Side-chain changes in a minibinder against a DUF309 protein

The target was a DUF309 domain-containing protein from Bacillales, and the sequence used may represent a single domain of it.

Target sequence: MQERYPEQYLQFLKKFNQREFYDCHDLLEDIWMEQKTNKFLQGLLQMAVGLYHLECGNIKGARWMFTNAHKYLRAYSPQYWDLSVDEVLSYLEKCLQALPSSEKIPYDEVEKLDFPYQTFQLITEGNTDEGQ

The binder was a helical miniprotein of 71 residues.

Starting sequence: SPEERVRALLEQGAERLRENYEEYRTALSGLSREQAIEALSELAEEAFQAGESSFELRLEVTKLYAEVRAR

Here is the predicted structure of the unmutated complex.
């Protein structure tokens, strides 16, 4: 088994799938401080922070973060650290399409959004072609 | 008043946040949760438009959001 990435990366994915986006921010920031040139981590950070700002009603900030996340993560297509980056890029495009047109919305209006949330699972080697 | 203090900090600009983080925290603690979120929305808009060098500033604004949201 080749473990090429920190345990905090796995914890990030767990927290992301639970929609705990501020925890994602903390976990990825800790890793990123040791690898500040790692644009993959900056991309994932911006995705999580963008979702957190959406939850705070900051639509302009969310749009900016999703746009930058997509820009940073494109270099890691199709796959990096066992994550389908193409799937993440597609999700970011859905996020950008789903954002309200306003620059901000009241905090209490955020709960009324029908925003597309998605989970991600790591790819296991040699497993993509197998059926049931 | 807390409202006046936050307004004065916002007028200094988002780039001053890292130097004055504790002043922002203290001023925001004097506002209602809803008022603090609105003030942070203004700060975030300025911070997110500051360009590529603002990555760390955006993270600092996010920390303030989290503290206010937890109230």
């Amino acid at each position: 088994m080749q473990e090429r990435y920190p345990e905090q990366y796995l914890q990030f994915l767990k927290k992301f799938n639970q929609r705990e986006f501020y925890d994602c921010h903390d976990l990825l920031e800790d890793i990123w401080m040791e690898q500040k040139t790692n644009k993959f981590l900056q991309g994932l950070l911006q995705m999580a922070v963008g979702l957190y700002h959406l939850e705070c009603g900051n639509i302009k900030g969310a749009r900016w973060m999703f746009t930058n996340a997509h820009k940073y993560l494109r270099a890691y297509s199709p796959q990096y650290w066992d994550l389908s980056v193409d799937e993440v890029l597609s999700y970011l495009e859905k996020c950008l399409q789903a954002l309200p047109s306003s620059e901000k919305i009241p905090y209490d209006e955020v709960e009324k959004l029908d925003f597309p949330y998605q989970t991600f699972q790591l790819i296991t080697e040699g497993n993509t072609d197998e059926g049931q | 008043s807390p409202e006046e203090r936050v307004r004065a900090l916002l007028e200094q600009g988002a780039e001053r946040l890292r130097e004055n983080y504790e002043e922002y925290r203290t001023a925001l603690s004097g506002l209602s949760r809803e008022q603090a979120i609105e003030a942070l929305s203004e700060l975030a808009e300025e911070a997110f438009q500051a360009g590529e060098s603002s990555f760390e500033l955006r993270l600092e604004v996010t920390k303030l959001y989290a503290e206010v949201r937890a109230r």

The site on the target was mostly helical. It combined aromatic and aliphatic residues, including Y22, W32, L45, V49, Y52, W64 and M65, with polar ones such as E29, Q46 and H53, while loops contributed K36, N58 and K104. The binder faced it with its third and fourth helices. All structures and outcomes described here were computed from models of the interface, and none was measured. Each mutant was made from, and compared with, the best design up to that point, called the working design.

The first mutant was E38W+T62D. Binder E38 formed a salt bridge with target K104, while T62 lay against target Y22, V49 and Y52 and hydrogen-bonded to H53. The pair was predicted to diminish binding and was set aside. No reliable bound arrangement emerged. Burying a carboxylate among largely nonpolar neighbours was a plausible cost, although the tryptophan may also have contributed.

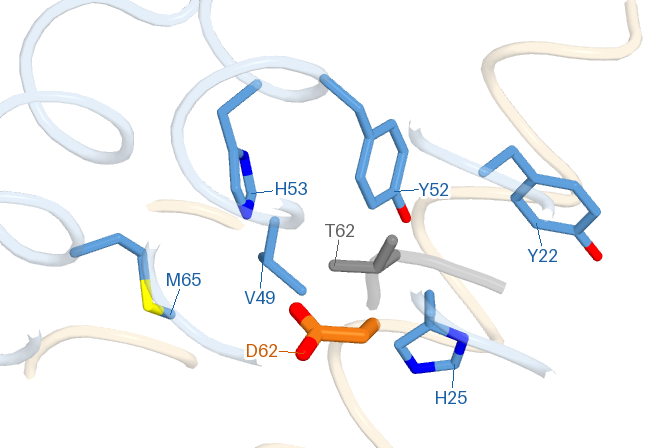
T62D is shown with the old side chain in gray, the new one in orange, and target Y22, H25, V49, Y52, H53 and M65 in blue. Each close-up shows one of several predicted models, with close polar atoms joined by dashes; only those that persist from model to model count as bonds in the text.

I37F changed a residue of the binder's third helix that had no consistent contact with the target. It was predicted to boost binding, and this mutant became the working design. The phenylalanine rested against target C56 and Y107, suggesting that its ring reached a nonpolar surface that the shorter isoleucine could not cover.

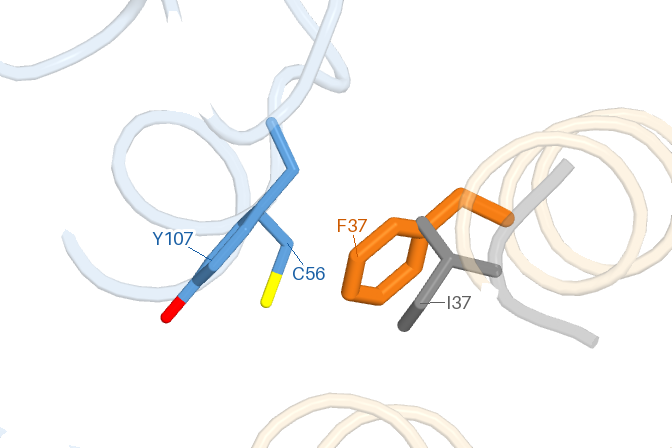
I37F is shown beside target C56 and Y107.

T62W replaced the fourth-helix threonine, which in this working design sat among target Y22, H25 and Y52 and hydrogen-bonded to H53. Predicted binding diminished, and threonine was retained. The mutant could not be placed with confidence. An indole was probably too bulky for the space, and it could not be expected to reproduce the hydroxyl's hydrogen bond.

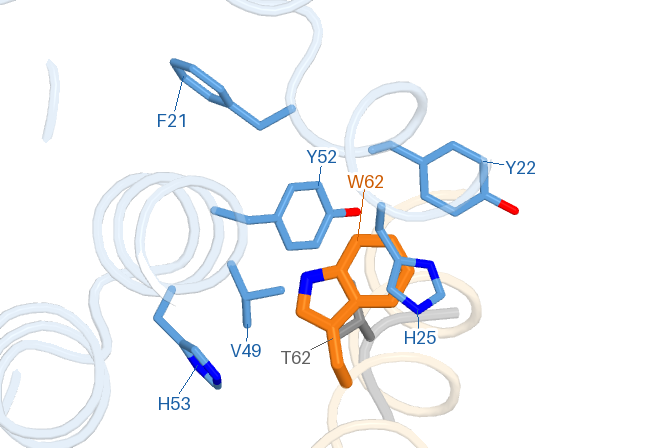
T62W is shown among target F21, Y22, H25, V49, Y52 and H53.

E38G removed the third-helix side chain that lay along target K104 and paired with its charge. Computed binding was essentially unchanged, so the glutamate stayed. Glycine only grazed K104, while binder R58 gained a contact with target W64. The salt bridge therefore appeared dispensable, as ion pairs often are when water competes for both partners.

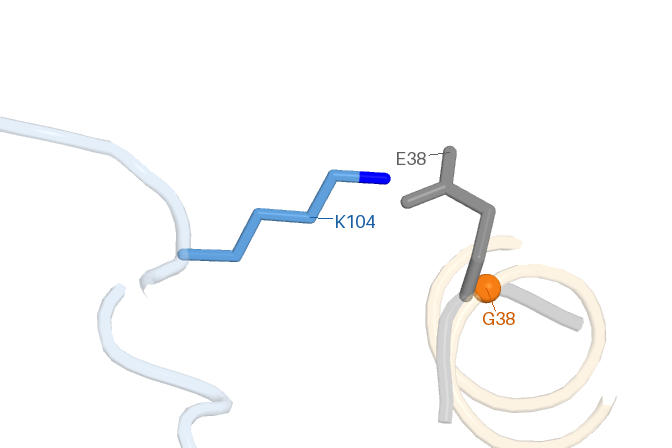
E38G is shown next to target K104.

E52M+Y65N altered a binder loop residue with no persistent target contact, together with a fourth-helix tyrosine that touched target H53, C56 and N58 and hydrogen-bonded to N58. The combination was predicted to diminish binding greatly and was dropped. No dependable complex was obtained. Loss of the tyrosine's broad ring seemed the likelier cause, but the changes were not separated.

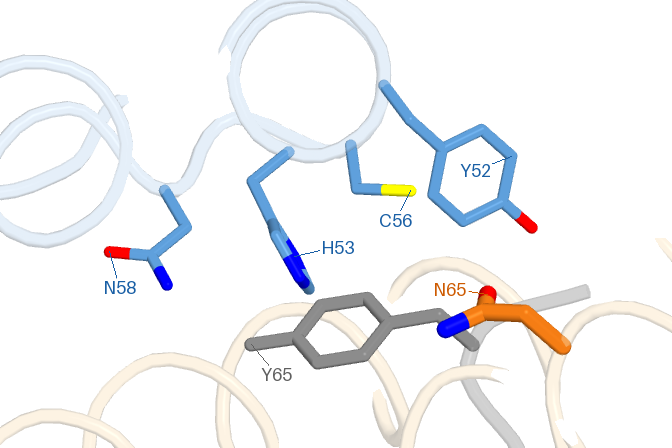
Y65N is shown with target Y52, H53, C56 and N58.

Y65V changed only that tyrosine, with its contacts to target H53, C56 and N58. Modelled binding diminished, and the working design stood. The mutant's position on the target was uncertain. Valine is hydrophobic but short, lacks a hydroxyl and is less suited to helices, so nonpolar character alone was apparently insufficient here.

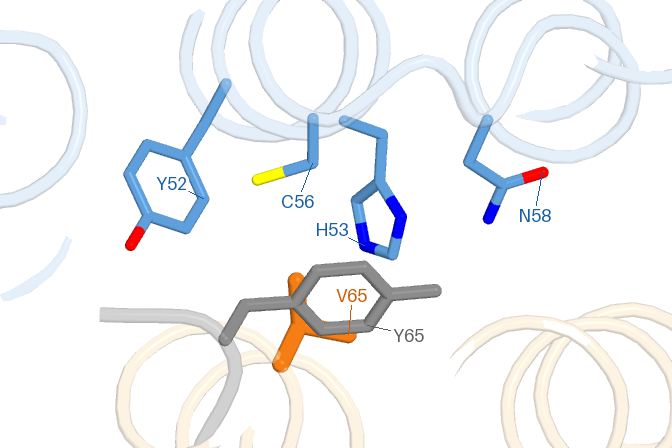
Y65V is shown with target Y52, H53, C56 and N58.

In F48L+T62D, leucine replaced a third-helix phenylalanine lying against target H53, G61, W64 and M65, and aspartate replaced the threonine bonded to target H53. Predicted binding was sharply diminished, and neither change was kept. The model gave no trustworthy placement. This agreed with a penalty for charge at binder position 62, but left the effect of leucine unresolved.

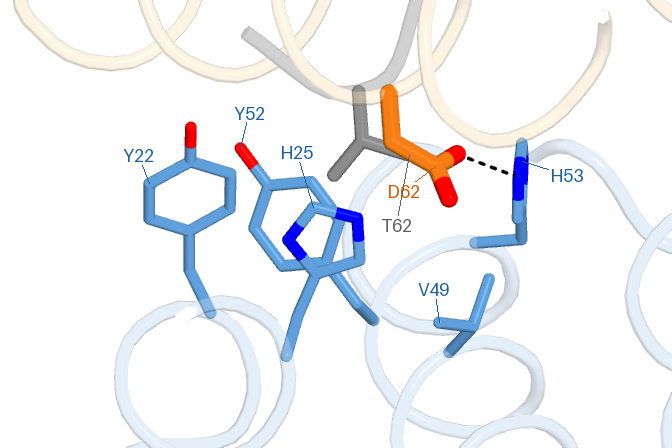
T62D is shown among target Y22, H25, V49, Y52 and H53.

F55Y+Y65L changed two aromatic residues of the fourth helix. Binder F55 nestled among target W32, Q42, L45 and Q46, and Y65 covered target H53, C56 and N58. The mutant was predicted to diminish binding severely and was discarded. Without a credible bound structure, the cause remained open: the added hydroxyl might have crowded position 55, or leucine might have covered too little at position 65.

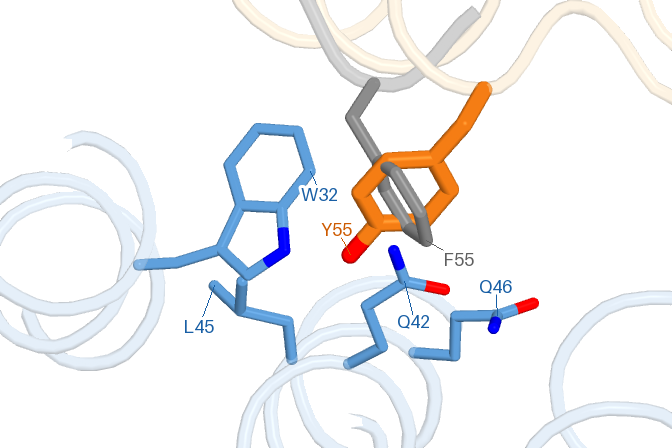
F55Y is shown among target W32, Q42, L45 and Q46.

F37I+Q49R restored the original isoleucine where phenylalanine touched target C56 and Y107, and replaced a third-helix glutamine that leaned on target W64. Computed binding diminished, so both changes were left behind. Isoleucine scarcely reached C56, arginine found no steady partner, and binder R69 lost its hydrogen bond to target Y107. This fitted the earlier benefit of F37, although Q49R may have added to the loss.

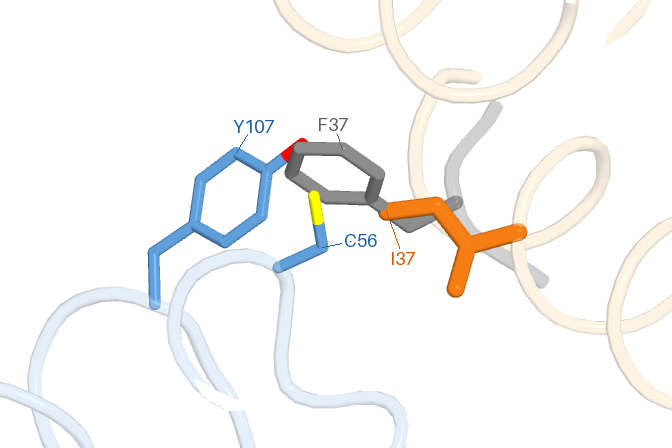
F37I is shown beside target C56 and Y107.

K63F+R69I exchanged two basic residues of the fourth helix for hydrophobic ones. Binder K63 only brushed target Y22, whereas R69 contacted target Y52, formed a salt bridge with E55 and hydrogen-bonded to Y107. The pair was predicted to diminish binding greatly and was not adopted. No reliable complex resulted. Isoleucine could supply neither of the arginine's polar interactions, which may have explained part of the effect.

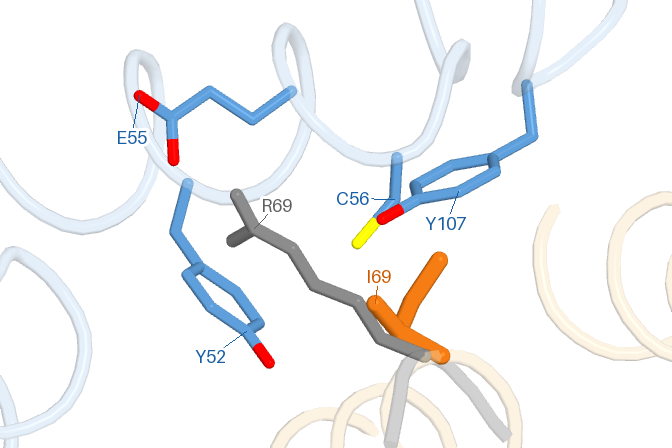
R69I is shown with target Y52, E55, C56 and Y107, with the mutant laid onto the earlier design's pose.

F55A+T62D changed both the ring seated among target W32, Q42, L45 and Q46 and the threonine beside target Y22, H25, Y52 and H53. Expected binding was strongly diminished, and the mutant was rejected. Its placement was again uncertain. Alanine presumably left a hollow while aspartate introduced a poorly solvated charge, though their shares could not be assigned.

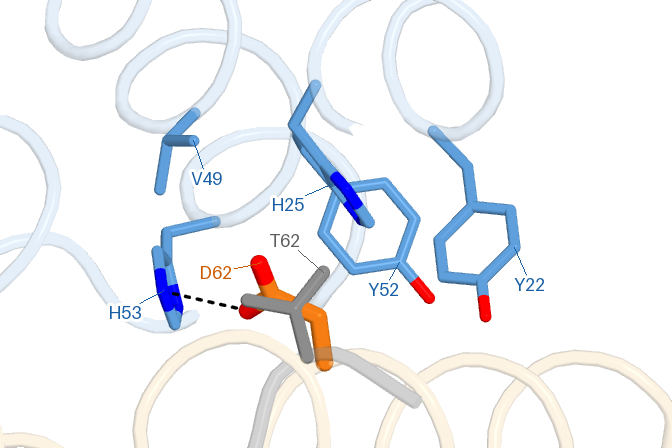
T62D is shown with target Y22, H25, V49, Y52 and H53.

E34Q neutralised a third-helix glutamate that hydrogen-bonded to the backbone of target Y107. Predicted binding remained about the same, and E34 was retained. The glutamine made only glancing contact with target P106 and Y107, implying that the backbone bond contributed little.

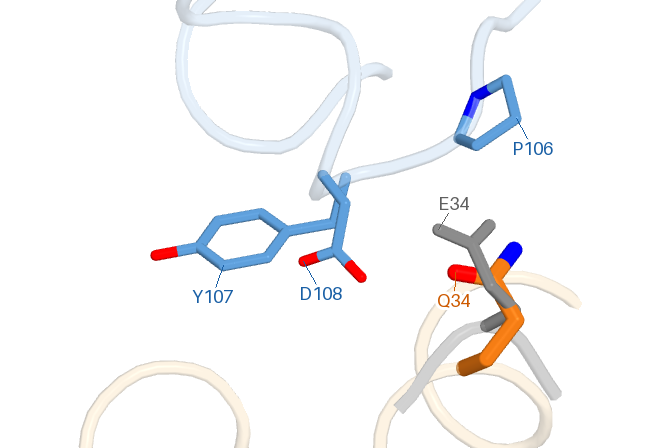
E34Q is shown near target P106, Y107 and D108.

A44S+F48M altered successive turns of the third helix. Binder A44 hardly reached target N58, while F48 lay against target H53, G61, W64 and M65. The pair was predicted to boost binding greatly, and both changes entered the working design. Serine hydrogen-bonded to N58, methionine settled on W64, and binder R58 also gained contact with target W64. The added hydroxyl and a more adaptable nonpolar chain may both have helped, even though methionine touched less of the target.

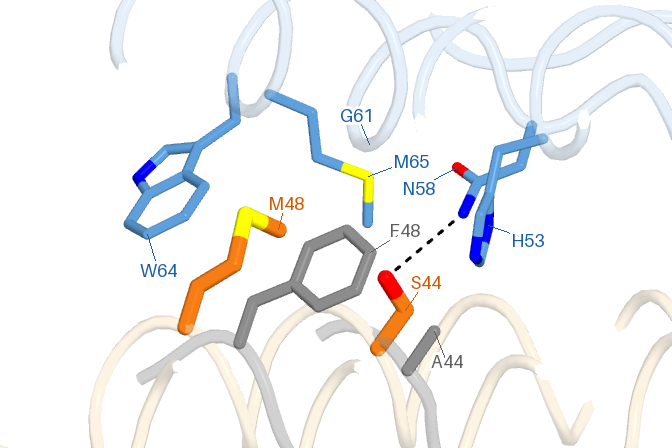
F48M and A44S are shown with target H53, N58, G61, W64 and M65.

S44E+F55D put acidic residues in place of the serine bonded to target N58 and the phenylalanine among target W32, Q42, L45 and Q46. Modelled binding diminished steeply, and the mutant was dropped. Glutamate still bonded to N58, and aspartate hydrogen-bonded to target Q42, Q46 and Y72, while binder R58 lost its bond to target Q46. The new polar contacts probably could not repay the lost aromatic packing and the cost of stripping water from charged groups.

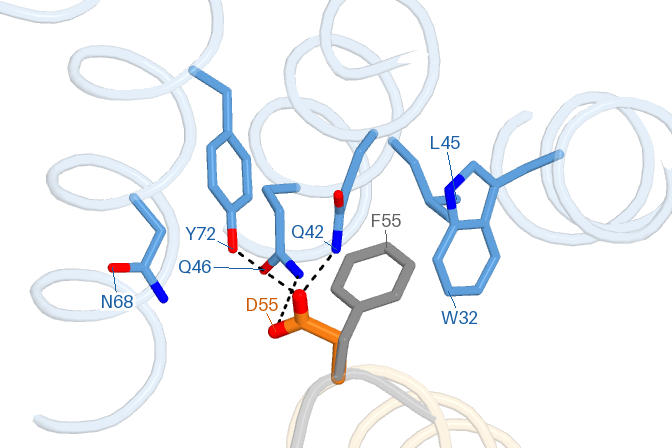
F55D is shown among target W32, Q42, L45, Q46, N68 and Y72.

E38A+K63R changed the glutamate paired with target K104 and the lysine that now touched target H25 and formed a salt bridge with E29. This mutant was predicted to boost binding and became the working design. Alanine barely met K104, arginine preserved the bridge to E29, and binder E34 gained a hydrogen bond to the backbone of target Y107. Since E38G had been neutral, better pairing by arginine's broad guanidinium group was plausible, but alanine's preference for helices could also have mattered.

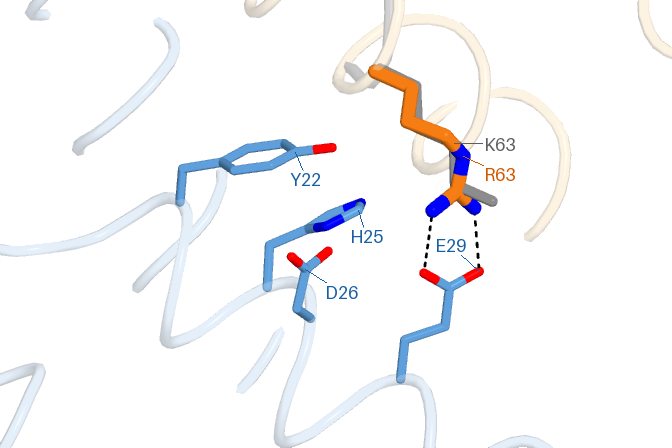
K63R is shown with target Y22, H25, D26 and E29.

M48F returned phenylalanine to the position where methionine now lay against target K60 and W64. Predicted binding diminished, so methionine stayed. The ring recovered its contacts with target H53, G61, W64 and M65, while binder E34 lost its backbone bond to target Y107. This reversal isolated a benefit of methionine that the contacts did not readily explain; its flexibility may have allowed a less strained fit.

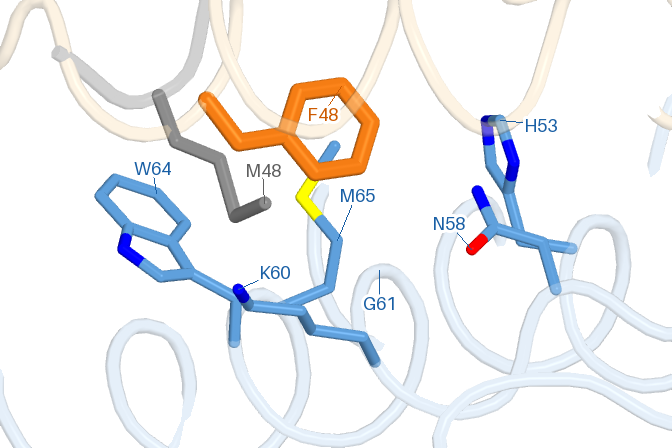
M48F is shown with target H53, N58, K60, G61, W64 and M65.

E56D+R69A shortened two charged residues of the fourth helix. Binder E56 touched target W32 and paired with K36, while R69 engaged target Y52, E55 and Y107. The changes were predicted to diminish binding and were not kept. Aspartate retained only W32 and alanine only Y107, and binder E34 again lost its backbone bond. Both salt bridges had disappeared, suggesting that reach mattered at one or both positions.

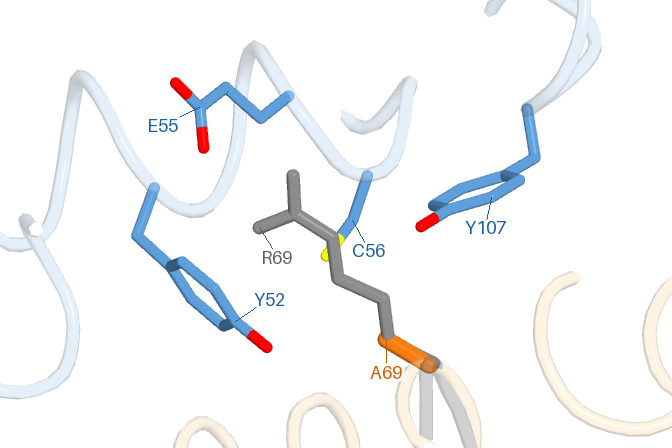
R69A is shown with target Y52, E55, C56 and Y107.

R58Q replaced a fourth-helix arginine that hydrogen-bonded to target Q46 and lay against W64 and M65. It was predicted to boost binding and was carried forward. Glutamine kept the W64 and M65 contacts, binder S54 gained target W64, and binder F55 gained target M65. The Q46 bond was lost, as were those from binder E34 and Y65 to target Y107 and N58, respectively. A smaller, neutral residue may have allowed closer packing that outweighed these bonds.

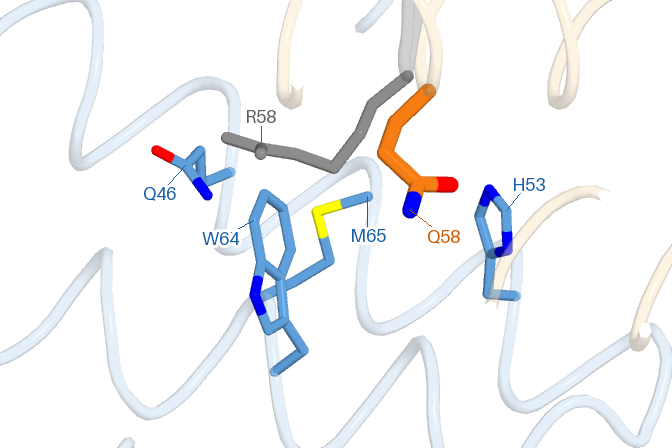
R58Q is shown with target Q46, H53, W64 and M65.

S44Q+Y65T changed the serine bonded to target N58 and the tyrosine resting on target H53 and C56. Computed binding was greatly diminished, and the working design was retained. Glutamine hydrogen-bonded to H53 and N58, and threonine still touched H53 and C56. However, binder M48, S54 and R63 lost contact with target K60, W64 and H25, respectively, suggesting that one or both changes had shifted the binder across the wider site.

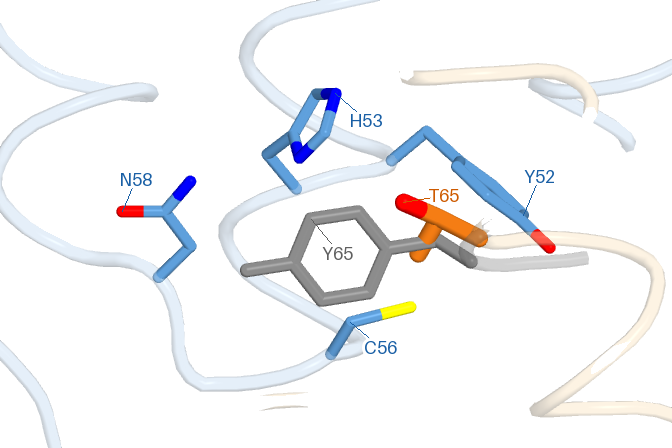
Y65T is shown with target Y52, H53, C56 and N58.

The best design overall was I37F+E38A+A44S+F48M+R58Q+K63R. Together, these changes were predicted to boost binding greatly over the starting design, and the interface was modelled with confidence.

Final sequence: SPEERVRALLEQGAERLRENYEEYRTALSGLSREQAFAALSELSEEAMQAGESSFELQLEVTRLYAEVRAR

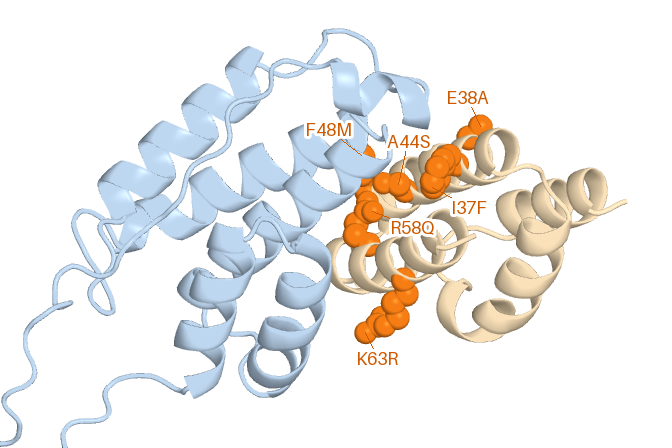
The final complex is shown with the target in pale blue, the binder in pale orange, and the side chains that differ from the start as orange spheres.

The predictions favoured an interface carried largely by the binder's fourth helix. There they preferred phenylalanine at position 55 against target W32 and L45, a small, neutral threonine at 62 bonded to target H53, and tyrosine at 65 over target H53 and C56. Neutral glutamine suited position 58, beside target W64 and M65, better than arginine. Long charged residues at binder positions 56, 63 and 69 paired with target K36, E29 and E55, respectively, although the evidence for these, and for position 55, came only from combined changes.

On the third helix, the predictions favoured an aromatic ring at position 37 against target Y107 and a flexible methionine at 48 against target W64, accompanied by serine at 44 within reach of target N58. The acidic residues at binder positions 34 and 38 appeared dispensable. The changes to avoid were a bulky residue at 62, a short one at 65 and a return to phenylalanine at 48. Combinations that placed aspartate at 62, replaced the phenylalanine at 55, lengthened residue 44 or removed the arginine at 69 were also disfavoured, even in cases where they added hydrogen bonds.